# Fitting a minibinder to an arginine-rich site on peptidyl-Asp metallopeptidase

One arginine stands out on this peptidyl-Asp metallopeptidase from Streptomyces. It projects from a helix, pairing its charge with an aspartate of the starting 63-residue minibinder while two binder isoleucines rest against it.

Target sequence: MPASAQRIATRMNRSLAASGLCGIIRVVHPYTATGYGGSEEFRTAHTTLKNHTAGLGRQVHEQRARYGADLVTLLVDRPERGGGTADYTPALDSSTDEYAYAVVDVDGIDLDSASHEIGHNPGLAHDRTTPAGNADGSMSVSRTRPYNTGWITEDGKHYTIMAYRSACGDRCRRISRFSGATATWKGLRLGDADNDGVRVLRETMPIVAGYRDQG

Starting binder: MKGKWEYVKAYPQVLYWPIVFRRGGEEDVIPVAMSPDASEEELREAIEIALEVVRDIHEEEDA

Predicted starting complex, target first:
């Protein structure tokens, strides 16, 4: 478990740095939650995680406060590989610290799935070609930051962390980077002014970093 | 001219270790959030994890 958390943070920090972002994700309290027994559907696990009054949710709420964790990610080991779900608020600000939870399957080796789910917490949506509603049901483009979407490369062969492979094609490969208006990879653009995840993260990561003061 | 600068807020930052890997003429740098006082064993573990990460990223991107 602690090694999995460090692998996730390391992968995401490399993706942030490769995208030209200065923020660093630090694992402040990796632990195995007691009393949480099931590999459930992601939405059920997410609901349980966020219920501050009972069971896993109360335990995690207390740990979040104790260790000053800005974000919380639950790692689950499901029979079905991969995936996850996460909080997303299109109007993220200093009062939205309850939209800070993600659930990610650790059984897959695809650490970019974890980066994808965690990327929702600071306000990133999917690619523009994914229908309204995703595995989580409702991650629409932000009206406040209407550039909060991922990217499918112009050659139709690659997609950024927040985009879906299904929107690109079954043979597409993910690039471990976020979309950005000036971002490029091997000569391919990774976004434009309307698809600029880097801009979102530059604006929202400082807000997220203030969710829990360690004062 | 522009307005006066004012202090707003300051947070302590955790130092990180840029871990550098090379493949031929190509370098990749993996930033790892870790204490500057990390033990040799902690650093070794961080390097092993970062190596897995760099290999996985480039295997996917190179394909």
């Amino acid at each position: 478990m602690p090694a999995s958390a460090q692998r996730i943070a390391t992968r995401m920090n490399r993706s942030l740095a490769a995208s030209g972002l200065c923020g660093i994700i630090r694992v402040v309290h990796p632990y195995t939650a007691t009393g949480y027994g099931g590999s459930e559907e992601f939405r059920t696990a997410h609901t349980t995680l966020k219920n501050h009054t009972a069971g896993l949710g109360r335990q995690v709420h207390e740990q979040r406060a104790r260790y000053g964790a800005d974000l919380v990610t639950l790692l689950v080991d499901r029979p079905e590989r991969g995936g996850g779900t996460a909080d997303y608020t299109p109007a993220l600000d200093s009062s939205t610290d309850e939209y800070a939870y993600a659930v990610v399957d650790v059984d897959g080796i695809d650490l970019d799935s974890a980066s994808h789910e965690i990327g929702h917490n600071p306000g990133l949506a999917h690619d523009r070609t994914t229908p309204a509603g995703n595995a989580d049901g409702s991650m629409s483009v932000s009206r406040t930051r209407p550039y909060n979407t991922g990217w499918i490369t112009e050659d139709g062969k690659h997609y950024t962390i927040m985009a879906y492979r299904s929107a690109c094609g079954d043979r597409c490969r993910r690039i471990s980077r976020f979309s950005g208006a000036t971002a490029t990879w091997k000569g391919l653009r990774l976004g434009d002014a309307d698809n600029d995840g880097v801009r979102v993260l530059r604006e929202t990561m400082p807000i997220v970093a203030g969710y829990r003061d360690q004062g | 001219m522009k307005g006066k600068w004012e202090y707003v807020k300051a947070y302590p930052q955790v130092l990180y270790w840029p871990i550098v890997f090379r493949r031929g003429g190509e370098e990749d740098v993996i930033p790892v959030a870790m204490s500057p006082d990390a033990s040799e064993e902690e650093l070794r573990e961080a390097i092993e994890i970062a190596l897995e990460v760099v290999r996985d990223i480039h295997e996917e991107e190179d394909a």

That arginine is the target's R14, and its binder partners are D28 and I30 on strand 3 and I57 on the helix. The binder's helix also passes target R7, T10 and R11, ending near the loops that carry R173, S176 and W185.

Each step makes one or more replacements in the template, the best design so far. All structures and binding effects here come from computation rather than measurement.

## Step 1: K9P

Q: Can I order K9P without worrying about losing binding?

A: No, binding is predicted to drop. Neither residue at this strand 1 position keeps a contact with the target, yet the binder docks differently. Proline lacks a backbone NH and may distort the strand. The template stays.

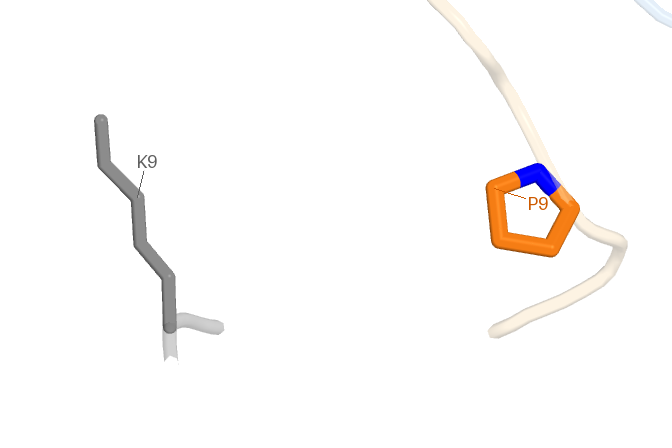
K9P, with the old binder laid onto the new pose, old side chain gray and new orange; target residues, otherwise blue, are too distant to appear. In every panel, a dashed line is a polar contact in that particular model; some don't hold up in repeat predictions, and the text doesn't count them.

## Step 2: E60Q

Q: Is E60Q positive, negative, or null for affinity?

A: Positive, by prediction. Late in the binder's helix, glutamate forms a salt bridge with target R173. Glutamine gives that up, keeps the hydrogen bond to target R174's backbone, and adds others to R11, D112 and S176. An amide both donates and accepts hydrogen bonds, which probably suits these mixed charges. This becomes the template.

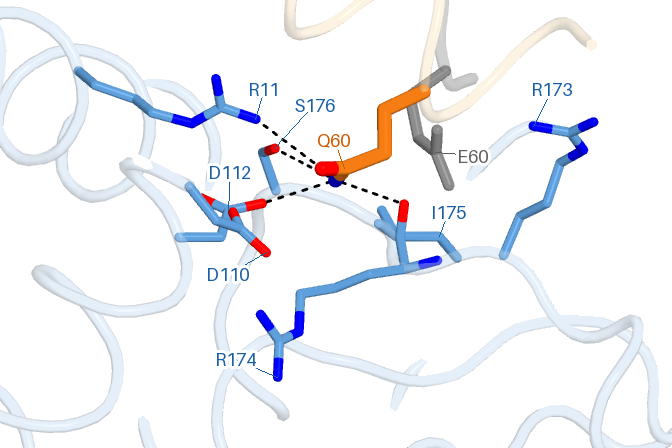
E60Q among target R11, D112, R173, R174 and S176.

## Step 3: D28Q

Q: Is complex formation favoured or disfavoured by D28Q?

A: Strongly disfavoured in the model. The strand 3 salt bridge to target R14 becomes a neutral hydrogen bond, and several contacts shift elsewhere. R14 seems to prefer a negative partner. The template keeps D28.

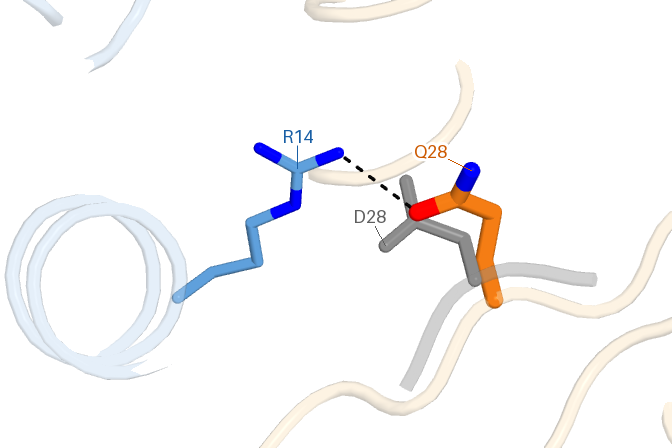
D28Q beside target R14.

## Step 4: I49V/V53I/E61L

Q: Can I order I49V/V53I/E61L without risking binding?

A: No, a large drop is expected. Along the binder's helix, V49 keeps target R7 but loses Q6, while I53 still meets target T10 and R11. L61 lies against target I175 and W185 as glutamate does, but cannot make its hydrogen bond to the S176 backbone. Either loss could matter, though no replacement is tested alone. All three are discarded.

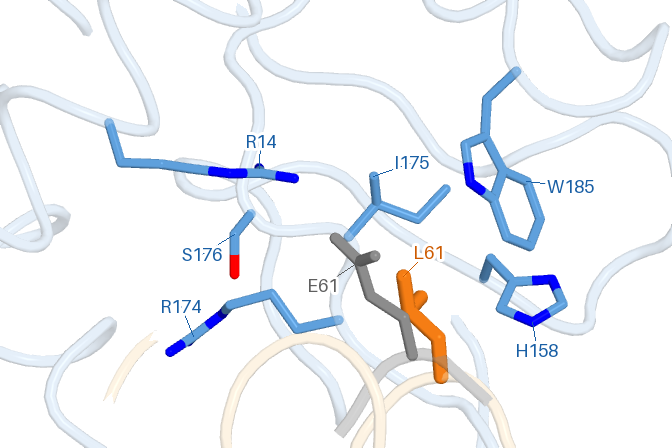
E61L near target I175, S176 and W185.

## Step 5: P31Y/A50Y/I57Q

Q: How does P31Y/A50Y/I57Q rate for affinity: positive, negative, or null?

A: Sharply negative, as computed. In the template, P31 nestles among target N13, R14, A17 and I24, A50 grazes target T10, and I57 meets target R11, R14 and S176. The variant cannot be placed reliably, so its contacts are unknown. Bulky tyrosines may crowd the interface, or glutamine may spoil nonpolar packing. The template stands.

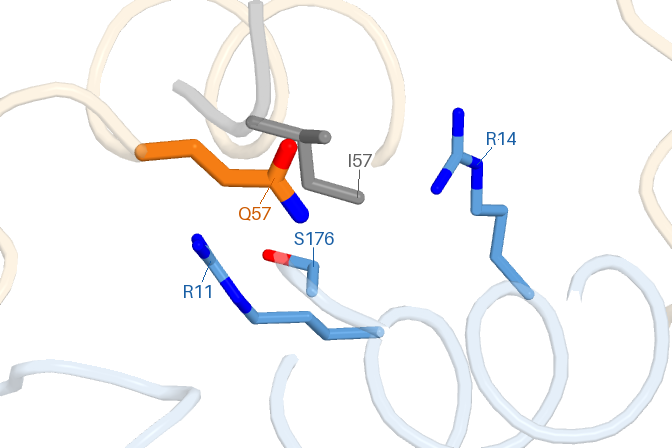
I57Q, with the variant laid onto the earlier pose, beside target R11, R14 and S176.

## Step 6: E48R

Q: Does E48R favour or disfavour complex formation?

A: Neither; predicted formation is about the same. This binder helix position has no lasting target contact with either side chain, which probably explains why reversing its charge is tolerated. E48 stays.

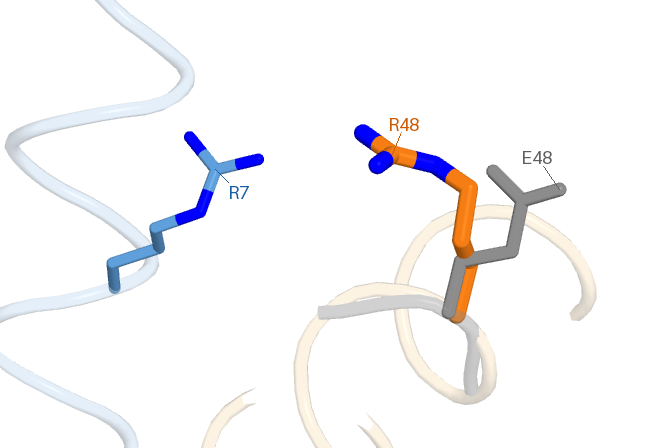
E48R with target R7.

## Step 7: I57V

Q: Can I order I57V without worrying about losing binding?

A: Yes, binding is expected to hold steady. Valine is one carbon smaller but still reaches target R11, R14 and S176 from the helix, apparently preserving the packing that matters. With no clear gain, the template keeps I57.

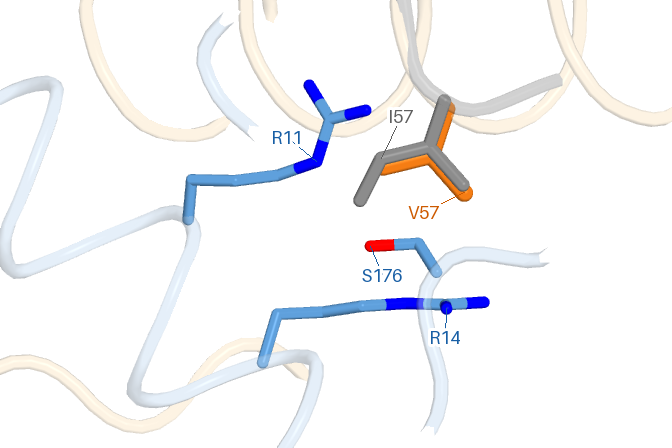
I57V against target R11, R14 and S176.

## Step 8: D28W

Q: Would you rate D28W positive, negative, or null for affinity?

A: Negative, the prediction says. Tryptophan lies against target R14 but forfeits the salt bridge. It fares less badly than glutamine, perhaps because an aromatic ring can stack with arginine, yet both results point to the value of the charge. D28 remains.

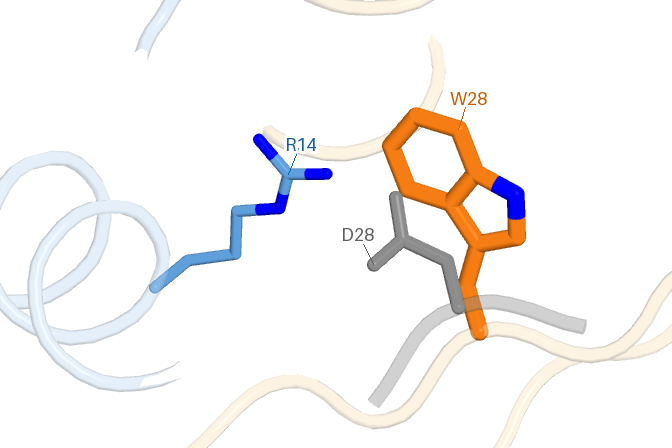
D28W next to target R14.

## Step 9: Q13E/L51N/A63V

Q: Is complex formation favoured or disfavoured by Q13E/L51N/A63V?

A: Favoured, in the model. Binder positions 13, in a loop, and 51, on the helix, hold no stable target contact before or after, and terminal residue 63 only brushes target R173 either way. Elsewhere, binder A33 gains a backbone hydrogen bond to target Q6 and binder I49 meets target T10, while binder P31 leaves target A17 and I24. The benefit may be indirect, and no single replacement can claim it. All three enter the template.

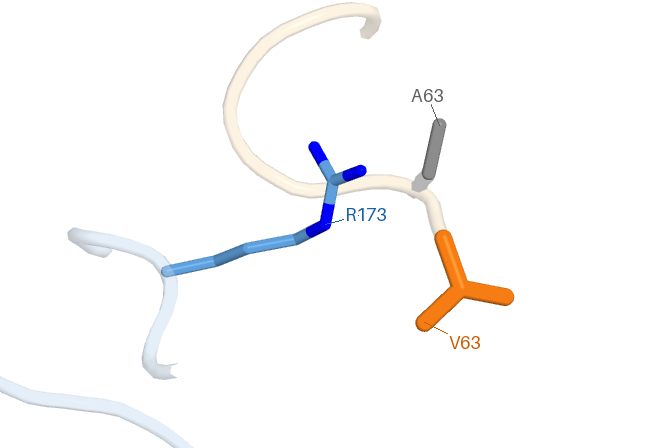
A63V near target R173.

## Step 10: E61D

Q: Can I order E61D without giving up binding?

A: No, predicted binding falls. At the end of the binder's helix, aspartate still touches target W185 and gains a backbone hydrogen bond to K186, but loses I175 and the bond to the S176 backbone. Since the charge is unchanged, shorter reach is the likely problem. The template keeps E61.

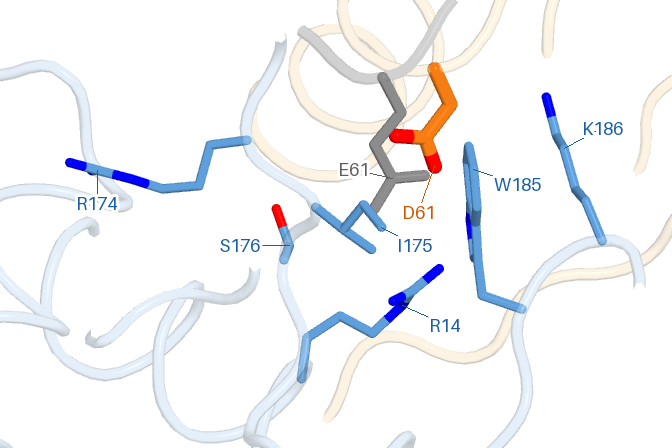
E61D with target I175, S176, W185 and K186.

## Step 11: I30V

Q: Is I30V positive, negative, or null for affinity?

A: Roughly null, as modelled. From strand 3, valine rests on target R14 just as isoleucine does. Binder P31 regains target A17 and I24 but leaves R14, and contacts with target Q6 lapse, so the shifts may cancel. I30 stays.

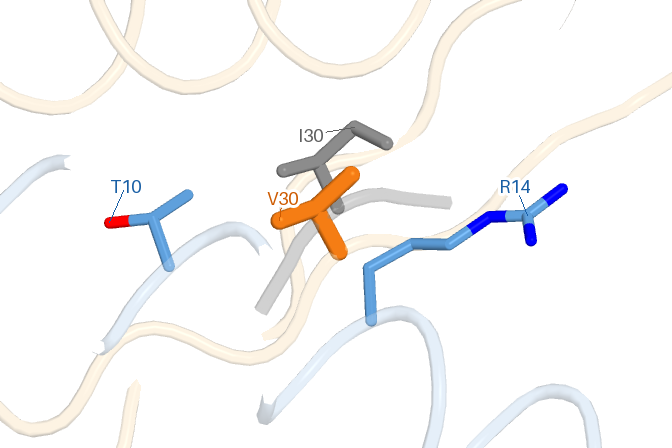
I30V beside target T10 and R14.

## Step 12: P18A

Q: Does P18A favour or disfavour complex formation?

A: It is predicted to favour it. Neither residue at this strand 2 position steadily touches the target, so contacts do not explain the gain. Alanine restores a backbone NH and may let the binder's sheet form more regularly. P18A joins the template.

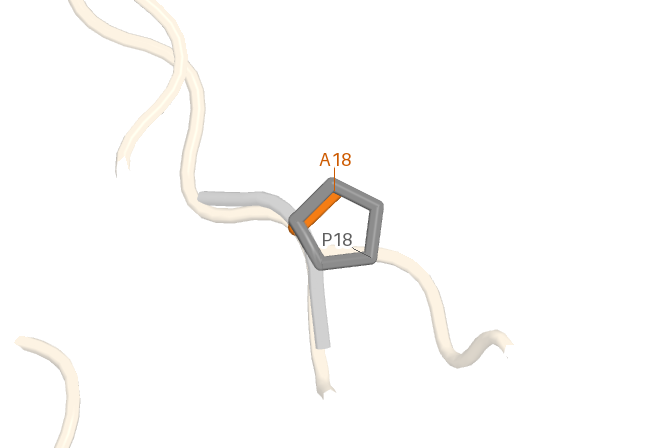
P18A, with no target residue near enough to draw.

## Step 13: I49M

Q: Can I order I49M without worrying about losing binding?

A: Yes, computed binding is about level. On the helix, methionine keeps target R7 and T10 but loses Q6, while binder V53 picks up target R7. A flexible nonpolar chain seems an adequate substitute, but the template retains I49.

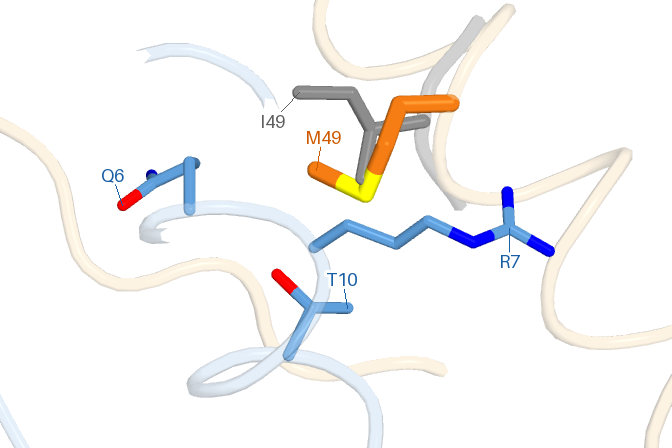
I49M with target Q6, R7 and T10.

## Step 14: A33P/I57L/E61R

Q: How does A33P/I57L/E61R rate for affinity: positive, negative, or null?

A: Negative, by prediction. On strand 3, P33 preserves alanine's contacts with target Q6 and R26 and adds T10. On the helix, L57 loses target S176, and R61 gives up target I175, W185 and the bond to S176, merely skimming that loop. Position 61 is a plausible culprit given E61D, but the effects are not separated. None is kept.

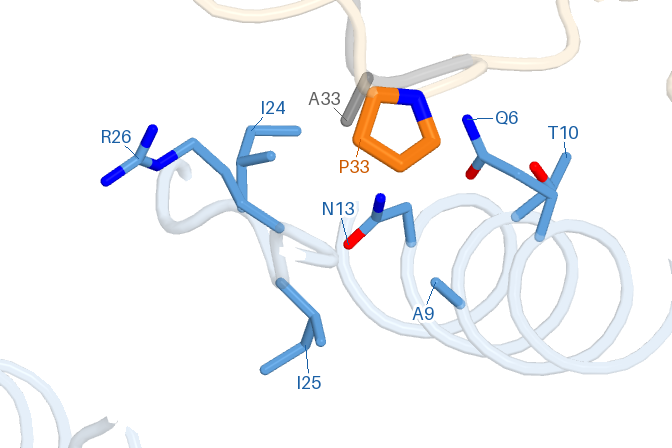
A33P among target Q6, T10 and R26.

## Step 15: D56E/I57T/E59G

Q: Is complex formation favoured or disfavoured by D56E/I57T/E59G?

A: Heavily disfavoured, as computed. Where binder D56 hardly reaches target R11, E56 forms salt bridges with both R7 and R11. However, binder T57 keeps only target R14, and binder residues 59, 60 and 62 lose their backbone hydrogen bonds to target R173. Polar threonine may pack poorly and glycine may loosen the helix, though the blame cannot be divided. The template is unchanged.

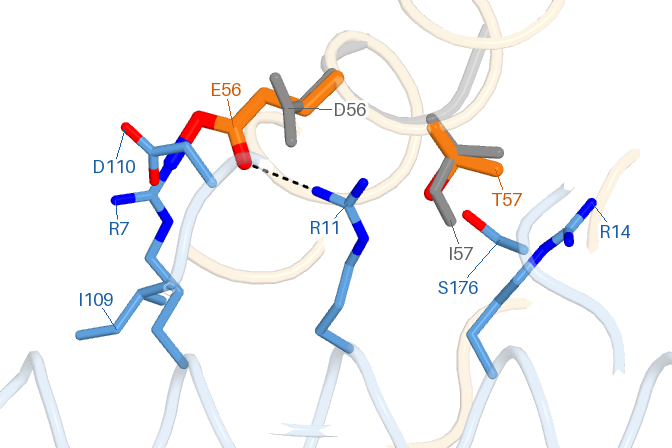
I57T and D56E near target R7, R11, R14 and S176.

## The resulting binder

The best design is the template from step 12, carrying Q13E/P18A/L51N/E60Q/A63V. It is predicted to bind far better than the start, and its interface is modelled with confidence.

Final binder: MKGKWEYVKAYPEVLYWAIVFRRGGEEDVIPVAMSPDASEEELREAIEIANEVVRDIHEQEDV

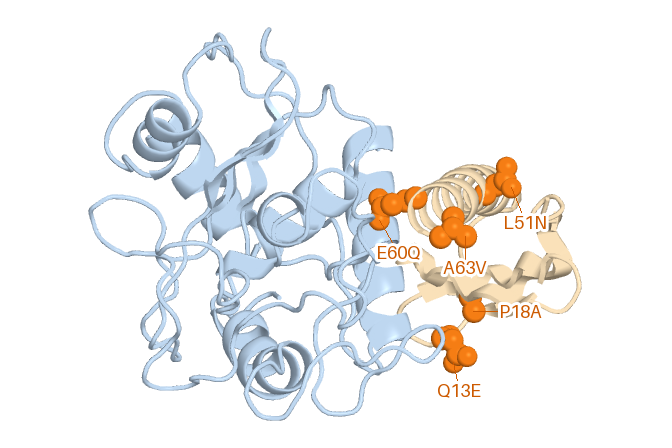
The final complex, target pale blue and binder pale orange, with side chains that differ from the start as orange spheres.

## What this target wants

Along the target's helix, the predictions favour an acidic binder residue at 28 to pair with R14, backed by nonpolar side chains at binder positions 30, 31, 49, 53 and 57. Valine at 30 or 57 and methionine at 49 are each tolerated without a clear gain. Binder L15 and Y16 cover target I24, and binder A33 meets target Q6 and R26.

By the target's loops, the predictions favour glutamine at binder position 60, bonding to target R11, D112 and S176, and glutamate at 61, long enough to reach target I175 and the S176 backbone. Away from the interface, they prefer the binder's strands without proline at 9 or 18.

They argue against neutralising binder D28 or shortening E61. More tentatively, since these changes come only in combinations, they warn against tyrosines at 31 and 50, a polar residue at 57 and glycine at 59. Despite the target's many arginines, an extra salt bridge does not guarantee better predicted binding, and is best sought where it leaves the existing packing and hydrogen bonds intact.